A phenylalanine sits on a loop of the target, a DUF4325 domain-containing protein from Nitrospinaceae, just ahead of a helical serine and proline. Around it lies a mix of greasy and charged side chains, which a 94-residue minibinder is modelled to cover. Every structure and every verdict on binding here comes from computation, not from experiment.

Target sequence: MEIKLKEDIGTRCIALDDGIRLYEKILPELKTKQPVYMDFTGVEAVFSPFLMGCVGRLLDHFEKEFLMEHLMLRNIQPEHLKTVNEFIDRAEQRLTEKTDLESMKEFFEEDELGDI

Starting binder: SSKLKKKVYEEILELIKKLYRENKAGGLKGYSVGEVRFWLMEIFEKYAKLMDPDYESNYKGPAEELKKILEKKETKKKAIKAAIKFAKEKVKNA

Structure prediction before any mutation:
């Protein structure tokens, strides 16, 4: 699947809801292990709310390594690629912290809720 | 210009309102208030820098003020609402 961001979103990838629309298109393809090519030609801005709606939601379903192997970023400006990479690094750290808390919480909750 | 500054603040306000609506819909579940504060500051600072070459004179002081306000907000809802109020005031005073 190829997605031309300028045609699907516009020149400014900023809004959360635009990221979510893109996520909804990408998710089925990745669940079948199909590659997705994202064409950044003409894109002038890439902000965290957009990436959270798209890449952030994909990270709830897939490991970072899987996304890096199946999301192909084409024609992306270096400063935008830096933003994407920084977002992924922050999101990965967040998921690691969240997973640790959830594991400890589930462990305590199962012990406490076992009487219920 | 003053006209450009007002337009930029209006556009910042609309971007923040989208985040507010998403939070009300439960779409920000699992994200910390710290992450939301970061996104609010990114919208404010990076968008202004993108749209207005006079960032230093028009937005740097307000950005520092907003950051201090957001540090005091302990929930995602309170942080987003404070950013909306702040942006509305900047639109009005632009």
């Amino acid at each position: 699947m190829e997605i031309k961001l300028k045609e699907d979103i516009g020149t400014r990838c900023i809004a959360l809801d635009d990221g979510i629309r893109l996520y909804e298109k990408i998710l089925p393809e990745l669940k079948t292990k199909q590659p997705v090519y994202m064409d950044f030609t003409g894109v002038e801005a890439v902000f965290s709310p957009f990436l959270m709606g798209c890449v952030g939601r994909l990270l709830d379903h897939f490991e970072k390594e899987f996304l890096m192997e199946h999301l192909m970023l084409r024609n992306i400006q270096p400063e935008h690629l830096k933003t994407v990479n920084e977002f992924i690094d922050r999101a990965e750290q967040r998921l690691t912290e969240k997973t640790d808390l959830e594991s400890m919480k589930e462990f305590f909750e199962e012990d406490e809720l076992g009487d219920i | 210009s003053s006209k450009l500054k007002k337009k930029v603040y209006e556009e910042i306000l609309e971007l923040i309102k989208k985040l507010y609506r998403e939070n009300k819909a439960g779409g920000l579940k699992g994200y910390s208030v710290g992450e939301v504060r970061f996104w609010l500051m990114e919208i404010f600072e990076k968008y202004a820098k993108l749209m207005d070459p006079d960032y230093e004179s028009n937005y740097k002081g307000p950005a520092e003020e907003l950051k201090k306000i957001l540090e005091k907000k302990e929930t995602k809802k309170k942080a987003i609402k404070a950013a909306i109020k702040f942006a509305k005031e900047k639109v009005k005073n632009a």

In the starting binder, Leu15 on the first helix rests against the target's Ile14, while Gly27 in the following loop only grazes the target's Arg57. Can a mutant with leucine 15 to isoleucine and glycine 27 to leucine out-bind the start in the prediction?

Result: Yes, it can, by a wide predicted margin, and both swaps are carried forward. Ile15 keeps the contact with target Ile14, and Leu27 reaches target Ile20. Binder Lys18 gains target Ala15, binder Glu22 trades its salt bridge with target Arg57 for a hydrogen bond to the backbone of target Asp17, and binder Ile43 leaves target Pro49. The new hydrophobic contact from the loop plausibly helps, but neither swap is tested alone.

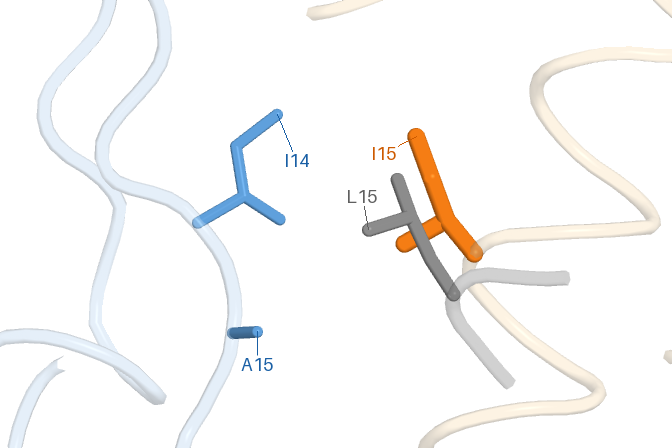
Leucine 15 to isoleucine, with the old side chain gray, the new one orange, and target Ile14 and Ala15 blue. Only one of the repeated predictions is pictured each time, with dashes for its possible hydrogen bonds; the discussion ignores those that don't recur across predictions.

On the binder's second helix, Lys46 lies against target Phe47, and Leu50 skims target Arg12, Glu44 and Ala45. What happens to predicted binding on changing lysine 46 to isoleucine and leucine 50 to phenylalanine?

Result: Predicted binding drops sharply, and the swaps are discarded. The mutant cannot be placed reliably on the target, so its contacts are unknown. Isoleucine may lack lysine's reach, or phenylalanine may crowd the edge of the site.

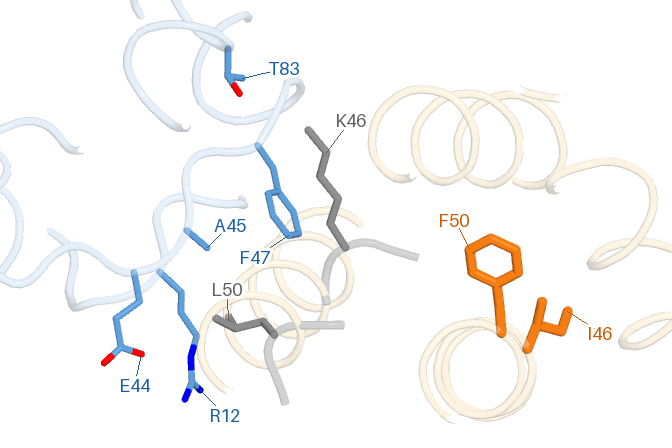
Lysine 46 to isoleucine and leucine 50 to phenylalanine, overlaid on the earlier pose beside target Arg12, Glu44, Ala45, Phe47 and Thr83.

The binder's loop residue Tyr31 leans on target Met52 and Arg94. Does tyrosine 31 to leucine weaken the modelled interaction?

Result: Yes, it greatly weakens the modelled interaction, and the swap is not kept. No dependable arrangement of the two chains emerges. Leucine's particular shape may suit this loop poorly, though the contacts do not show why.

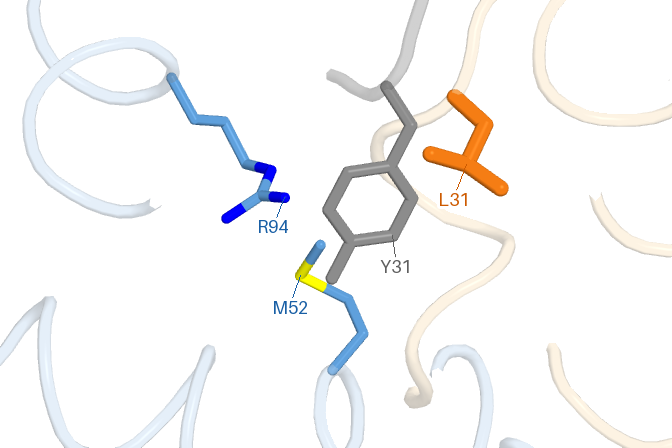
Tyrosine 31 to leucine, overlaid on the earlier pose beside target Met52 and Arg94.

Binder Glu22, on the first helix, touches target Leu16 and hydrogen-bonds to the backbone of target Asp17, despite their like charges. Binder Leu28, in the loop, brushes the same Leu16. Can glutamate 22 to histidine with leucine 28 to arginine out-bind the best design so far in the prediction?

Result: No, it is predicted to fall far short and is dropped. Its position on the target is uncertain. Histidine may lose the backbone bond, and arginine brings charge toward a greasy residue; either could be responsible.

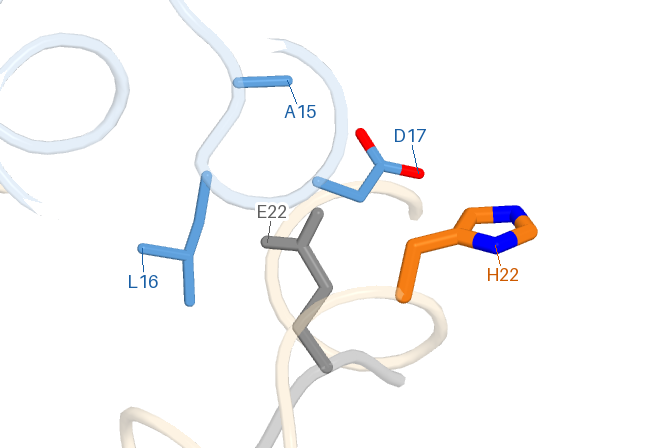
Glutamate 22 to histidine, overlaid on the earlier pose beside target Ala15, Leu16 and Asp17.

One turn from Glu22 and its backbone bond, binder Lys18 touches target Ala15 and forms a salt bridge with target Asp17. Suppose we change lysine 18 to methionine and glutamate 22 to tyrosine: what happens to computed binding?

Result: Computed binding decreases steeply, and neither swap stays. The model offers no trustworthy complex. Both polar links to target Asp17 are altered at once, which probably costs more than easing the repulsion between two acids can repay.

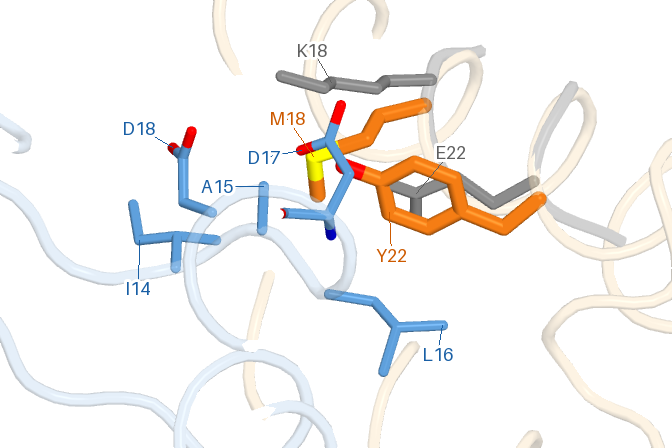
Lysine 18 to methionine and glutamate 22 to tyrosine, overlaid on the earlier pose beside target Ile14, Ala15, Leu16, Asp17 and Asp18.

Now binder Glu22 is left alone, and only the lysine that pairs with target Asp17 changes. Does lysine 18 to tyrosine weaken the predicted interaction?

Result: Yes, the predicted interaction is much weaker, with no clear docking, so Lys18 remains. Neither tyrosine nor methionine carries a positive charge, which suggests that the salt bridge matters.

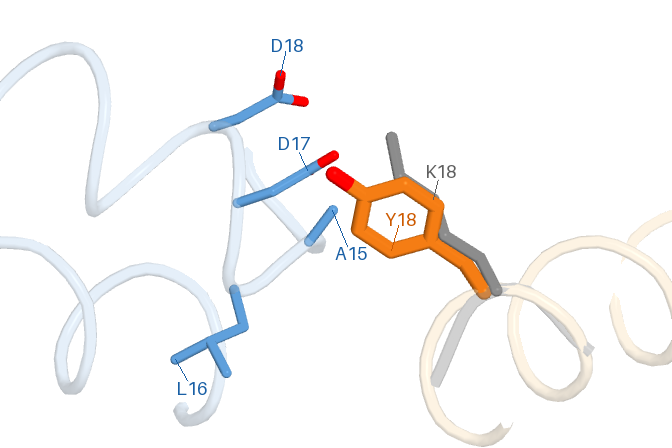
Lysine 18 to tyrosine, overlaid on the earlier pose beside target Ala15, Leu16, Asp17 and Asp18.

Binder Glu42, on the second helix, nestles against target Phe47 and Ser48, hydrogen-bonding to both the backbone and the side chain of that serine. Can glutamate 42 to valine beat the best design so far in modelled binding?

Result: No, its modelled binding falls well short, and it is set aside. Its contacts cannot be read with confidence, but a short, nonpolar side chain can make neither hydrogen bond, a likely cause of the loss.

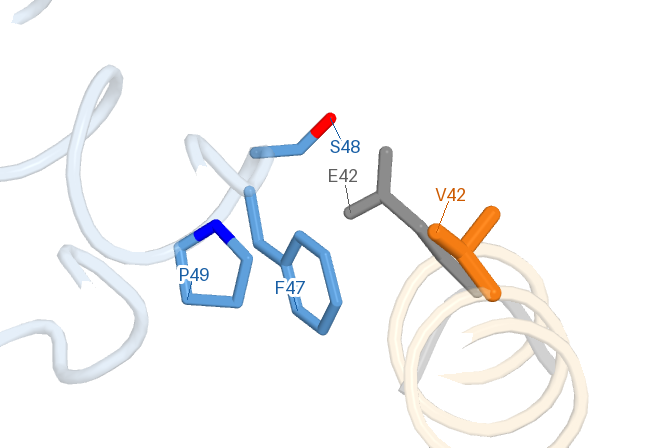
Glutamate 42 to valine, overlaid on the earlier pose beside target Phe47, Ser48 and Pro49.

Binder Glu74 sits in the loop before the fourth helix and has no consistent contact with the target. What happens to predicted binding with glutamate 74 to lysine?

Result: Predicted binding increases, and this mutant becomes the best design so far. Lys74 finds no lasting partner either. Elsewhere, binder Leu28 and Tyr31 settle against target Leu16, while Tyr31 leaves target Arg94 and binder Met51 leaves target Arg12. No direct contact explains the gain, but a positive charge may suit the target's acidic tail, which the fourth helix meets.

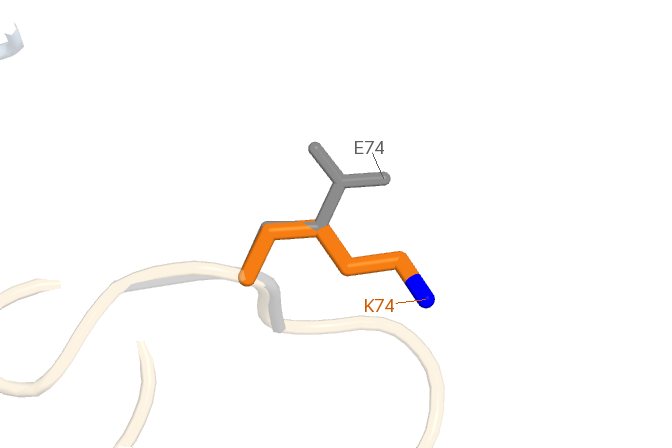
Glutamate 74 to lysine, with the old binder overlaid on the new pose and no target residue near enough to draw.

Back at binder Glu42, the hydrogen-bonding partner of target Ser48, an aromatic ring would sit next to target Phe47. Does glutamate 42 to tryptophan weaken the computed interaction?

Result: Yes, it severely weakens the computed interaction, and glutamate stays. No reliable binding geometry is found. With both small valine and large tryptophan failing, the likely requirement is glutamate's ability to accept hydrogen bonds.

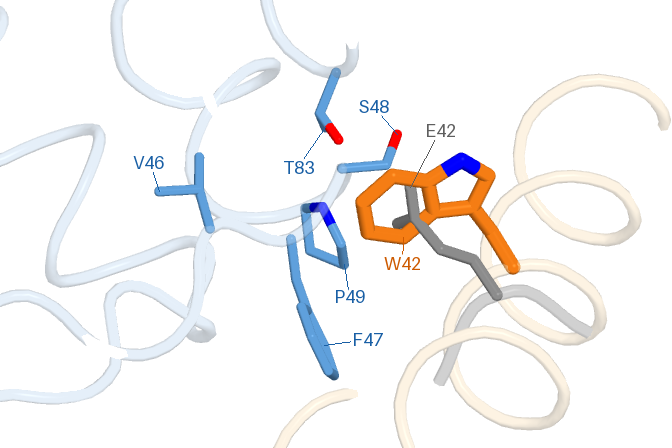
Glutamate 42 to tryptophan, with target Val46, Phe47, Ser48, Pro49 and Thr83.

Binder Trp39, also on the second helix, covers target Ser48, Pro49 and Met52. Is tryptophan 39 to histidine expected to out-bind the best design so far?

Result: No, it is expected to bind far less well and is rejected. The model cannot settle on a placement. Histidine is smaller and more polar, so it probably cannot cover the proline and methionine as tryptophan's broad double ring does.

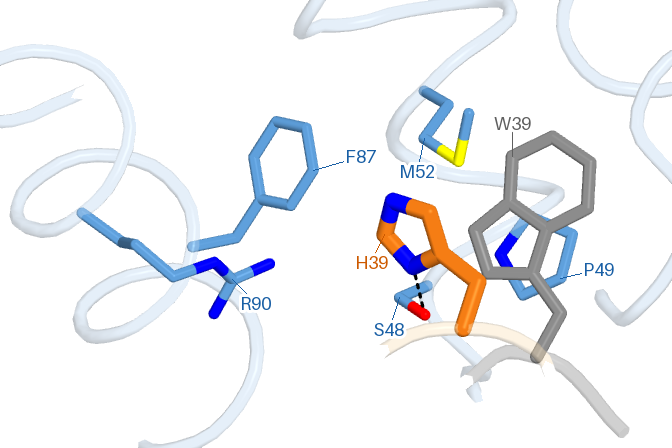
Tryptophan 39 to histidine, with target Ser48, Pro49, Met52, Phe87 and Arg90.

On the fourth helix, binder Lys77 makes a backbone hydrogen bond to target Glu106 and a salt bridge with target Asp111, while binder Glu42 still holds target Ser48. What happens to modelled binding with glutamate 42 to isoleucine and lysine 77 to histidine?

Result: Modelled binding decreases greatly, leaving no credible complex, and both swaps are dropped. Losing the serine bonds could be enough, judging by the other mutants at position 42, so this says little about histidine at 77.

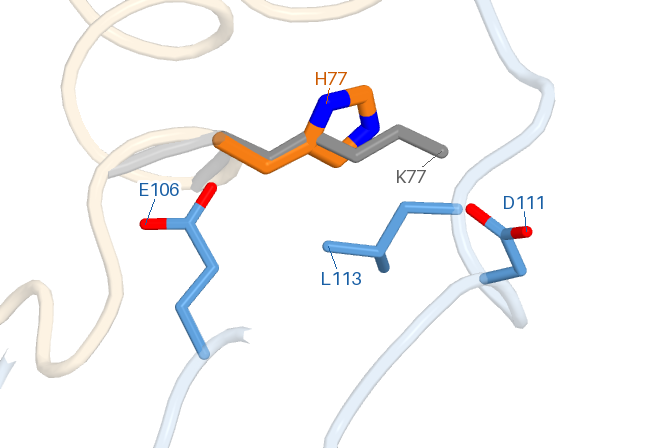
Lysine 77 to histidine, overlaid on the earlier pose beside target Glu106, Asp111 and Leu113.

Binder Leu50 has only glancing contact with target Arg12, Glu44 and Ala45, a patch bearing both charges. Does leucine 50 to lysine weaken the predicted interaction?

Result: Yes, the predicted weakening is large, and leucine is retained. The mutant's placement is unresolved, and such light contacts hardly explain the drop. Lysine might repel target Arg12, or leucine might support the binder's own fold.

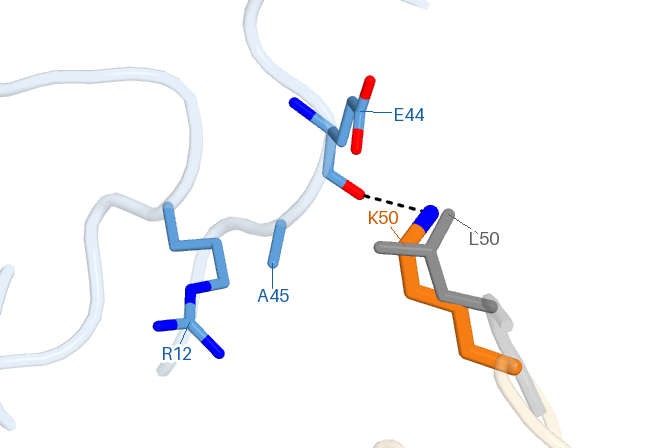
Leucine 50 to lysine, with target Arg12, Glu44 and Ala45.

Binder Lys78, on the fourth helix, has no regular partner on the target at this stage. Can lysine 78 to asparagine out-bind the best design so far in the computation?

Result: No, predicted binding roughly ties, so the swap is not adopted. Asn78 also lacks a stable contact, which may explain the indifference. Binder Lys76 loses its backbone hydrogen bond to target Glu106 at no evident cost.

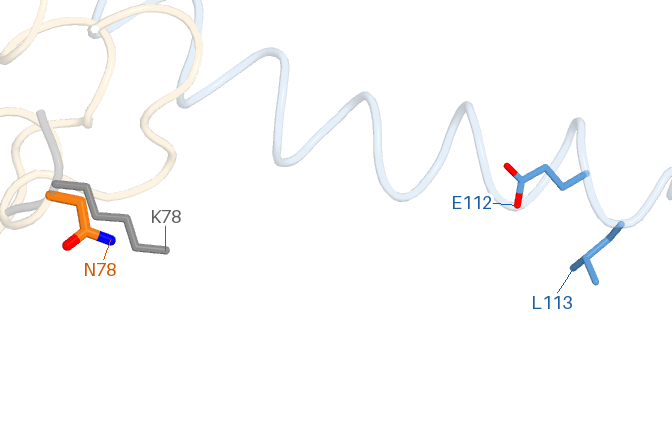
Lysine 78 to asparagine, with target Glu112 and Leu113.

Binder Ser32, in the loop before the second helix, just reaches target Glu102. What happens to expected binding if we change serine 32 to threonine?

Result: Expected binding decreases, plainly though not drastically, and serine stays. Thr32 makes faint contact with target Glu97 instead. The contacts offer little explanation; perhaps the extra methyl group disturbs the loop's shape.

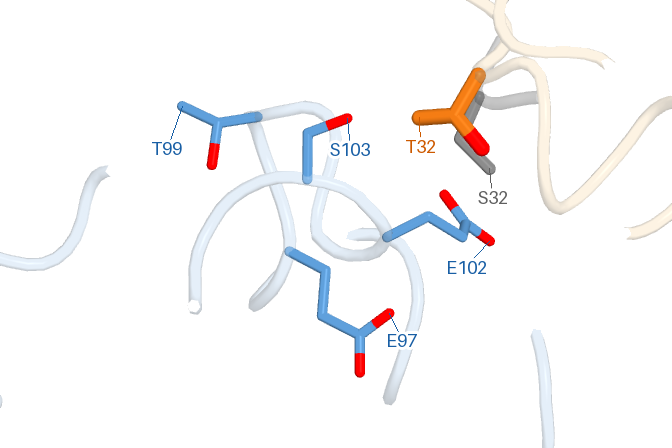
Serine 32 to threonine, with target Glu97, Thr99, Glu102 and Ser103.

Next door, binder Tyr31 now rests on target Leu16 and Met52. Does tyrosine 31 to valine weaken the modelled interaction?

Result: No, the modelled interaction tightens, and the swap joins the best design so far. Val31 only brushes target Met52, while binder Met51 regains target Arg12. A compact side chain may let the binder seat better overall. Leucine fares badly here, so shape may count for more than greasiness, although that mutant also lacks Lys74.

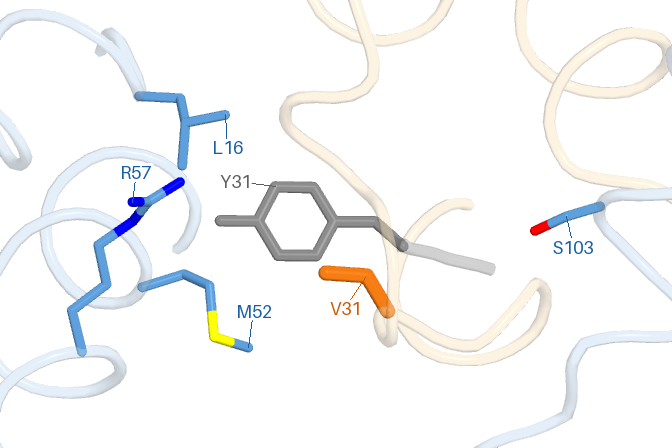
Tyrosine 31 to valine, with target Leu16, Met52, Arg57 and Ser103.

On the first helix, binder Ile15 sits against target Ile14. Can isoleucine 15 to lysine surpass the best design so far in predicted binding?

Result: No, it falls far short in the prediction and is not kept. Lys15 scarcely reaches target Ile14. Binder Asn23 and Lys77 each lose a contact with target Glu106, binder Met51 leaves target Arg12, and binder Glu35 approaches the like-charged target Glu97. Putting a charge into a hydrophobic contact seems to unsettle the wider interface.

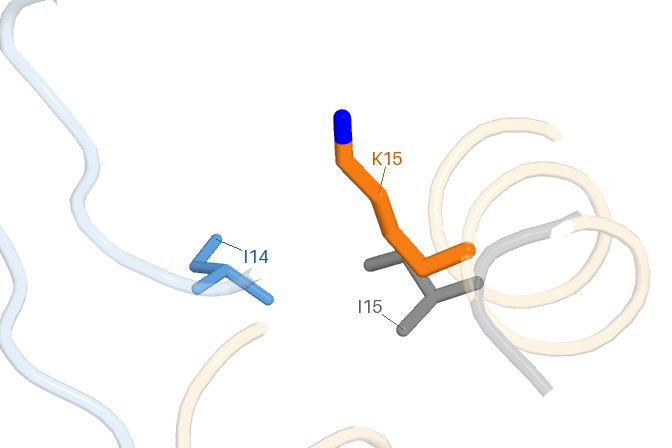
Isoleucine 15 to lysine, with target Ile14.

The best design overall carries leucine 15 to isoleucine, glycine 27 to leucine, tyrosine 31 to valine and glutamate 74 to lysine. It is predicted to bind far better than the start, with a confidently modelled interface.

Final binder: SSKLKKKVYEEILEIIKKLYRENKAGLLKGVSVGEVRFWLMEIFEKYAKLMDPDYESNYKGPAEELKKILEKKKTKKKAIKAAIKFAKEKVKNA

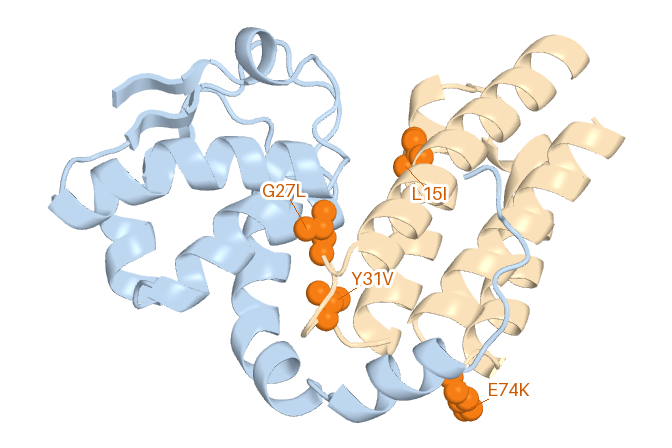
The final complex, with the target pale blue, the binder pale orange, and side chains that differ from the start as orange spheres.

The predictions favor a binder whose second helix covers the target's stretch from Phe47 to Met52, with glutamate at 42 hydrogen-bonding to target Ser48 and tryptophan at 39 spanning target Pro49 and Met52. Binder Lys46 and Tyr47 flank the target's phenylalanine. Along the first helix and its loop, the favored design offers a hydrophobic residue at 15 to target Ile14, lysine at 18 and glutamate at 22 to target Asp17, and leucine at 27 to target Ile20.

Around that core, the predictions prefer the binder to have compact valine at 31, serine at 32, leucine at 50 and lysine over glutamate at 74. They argue against hydrophobic replacements at 42, a small polar ring at 39, leucine at 31, removing the charge at 18, and adding a positive charge at 15 or 50.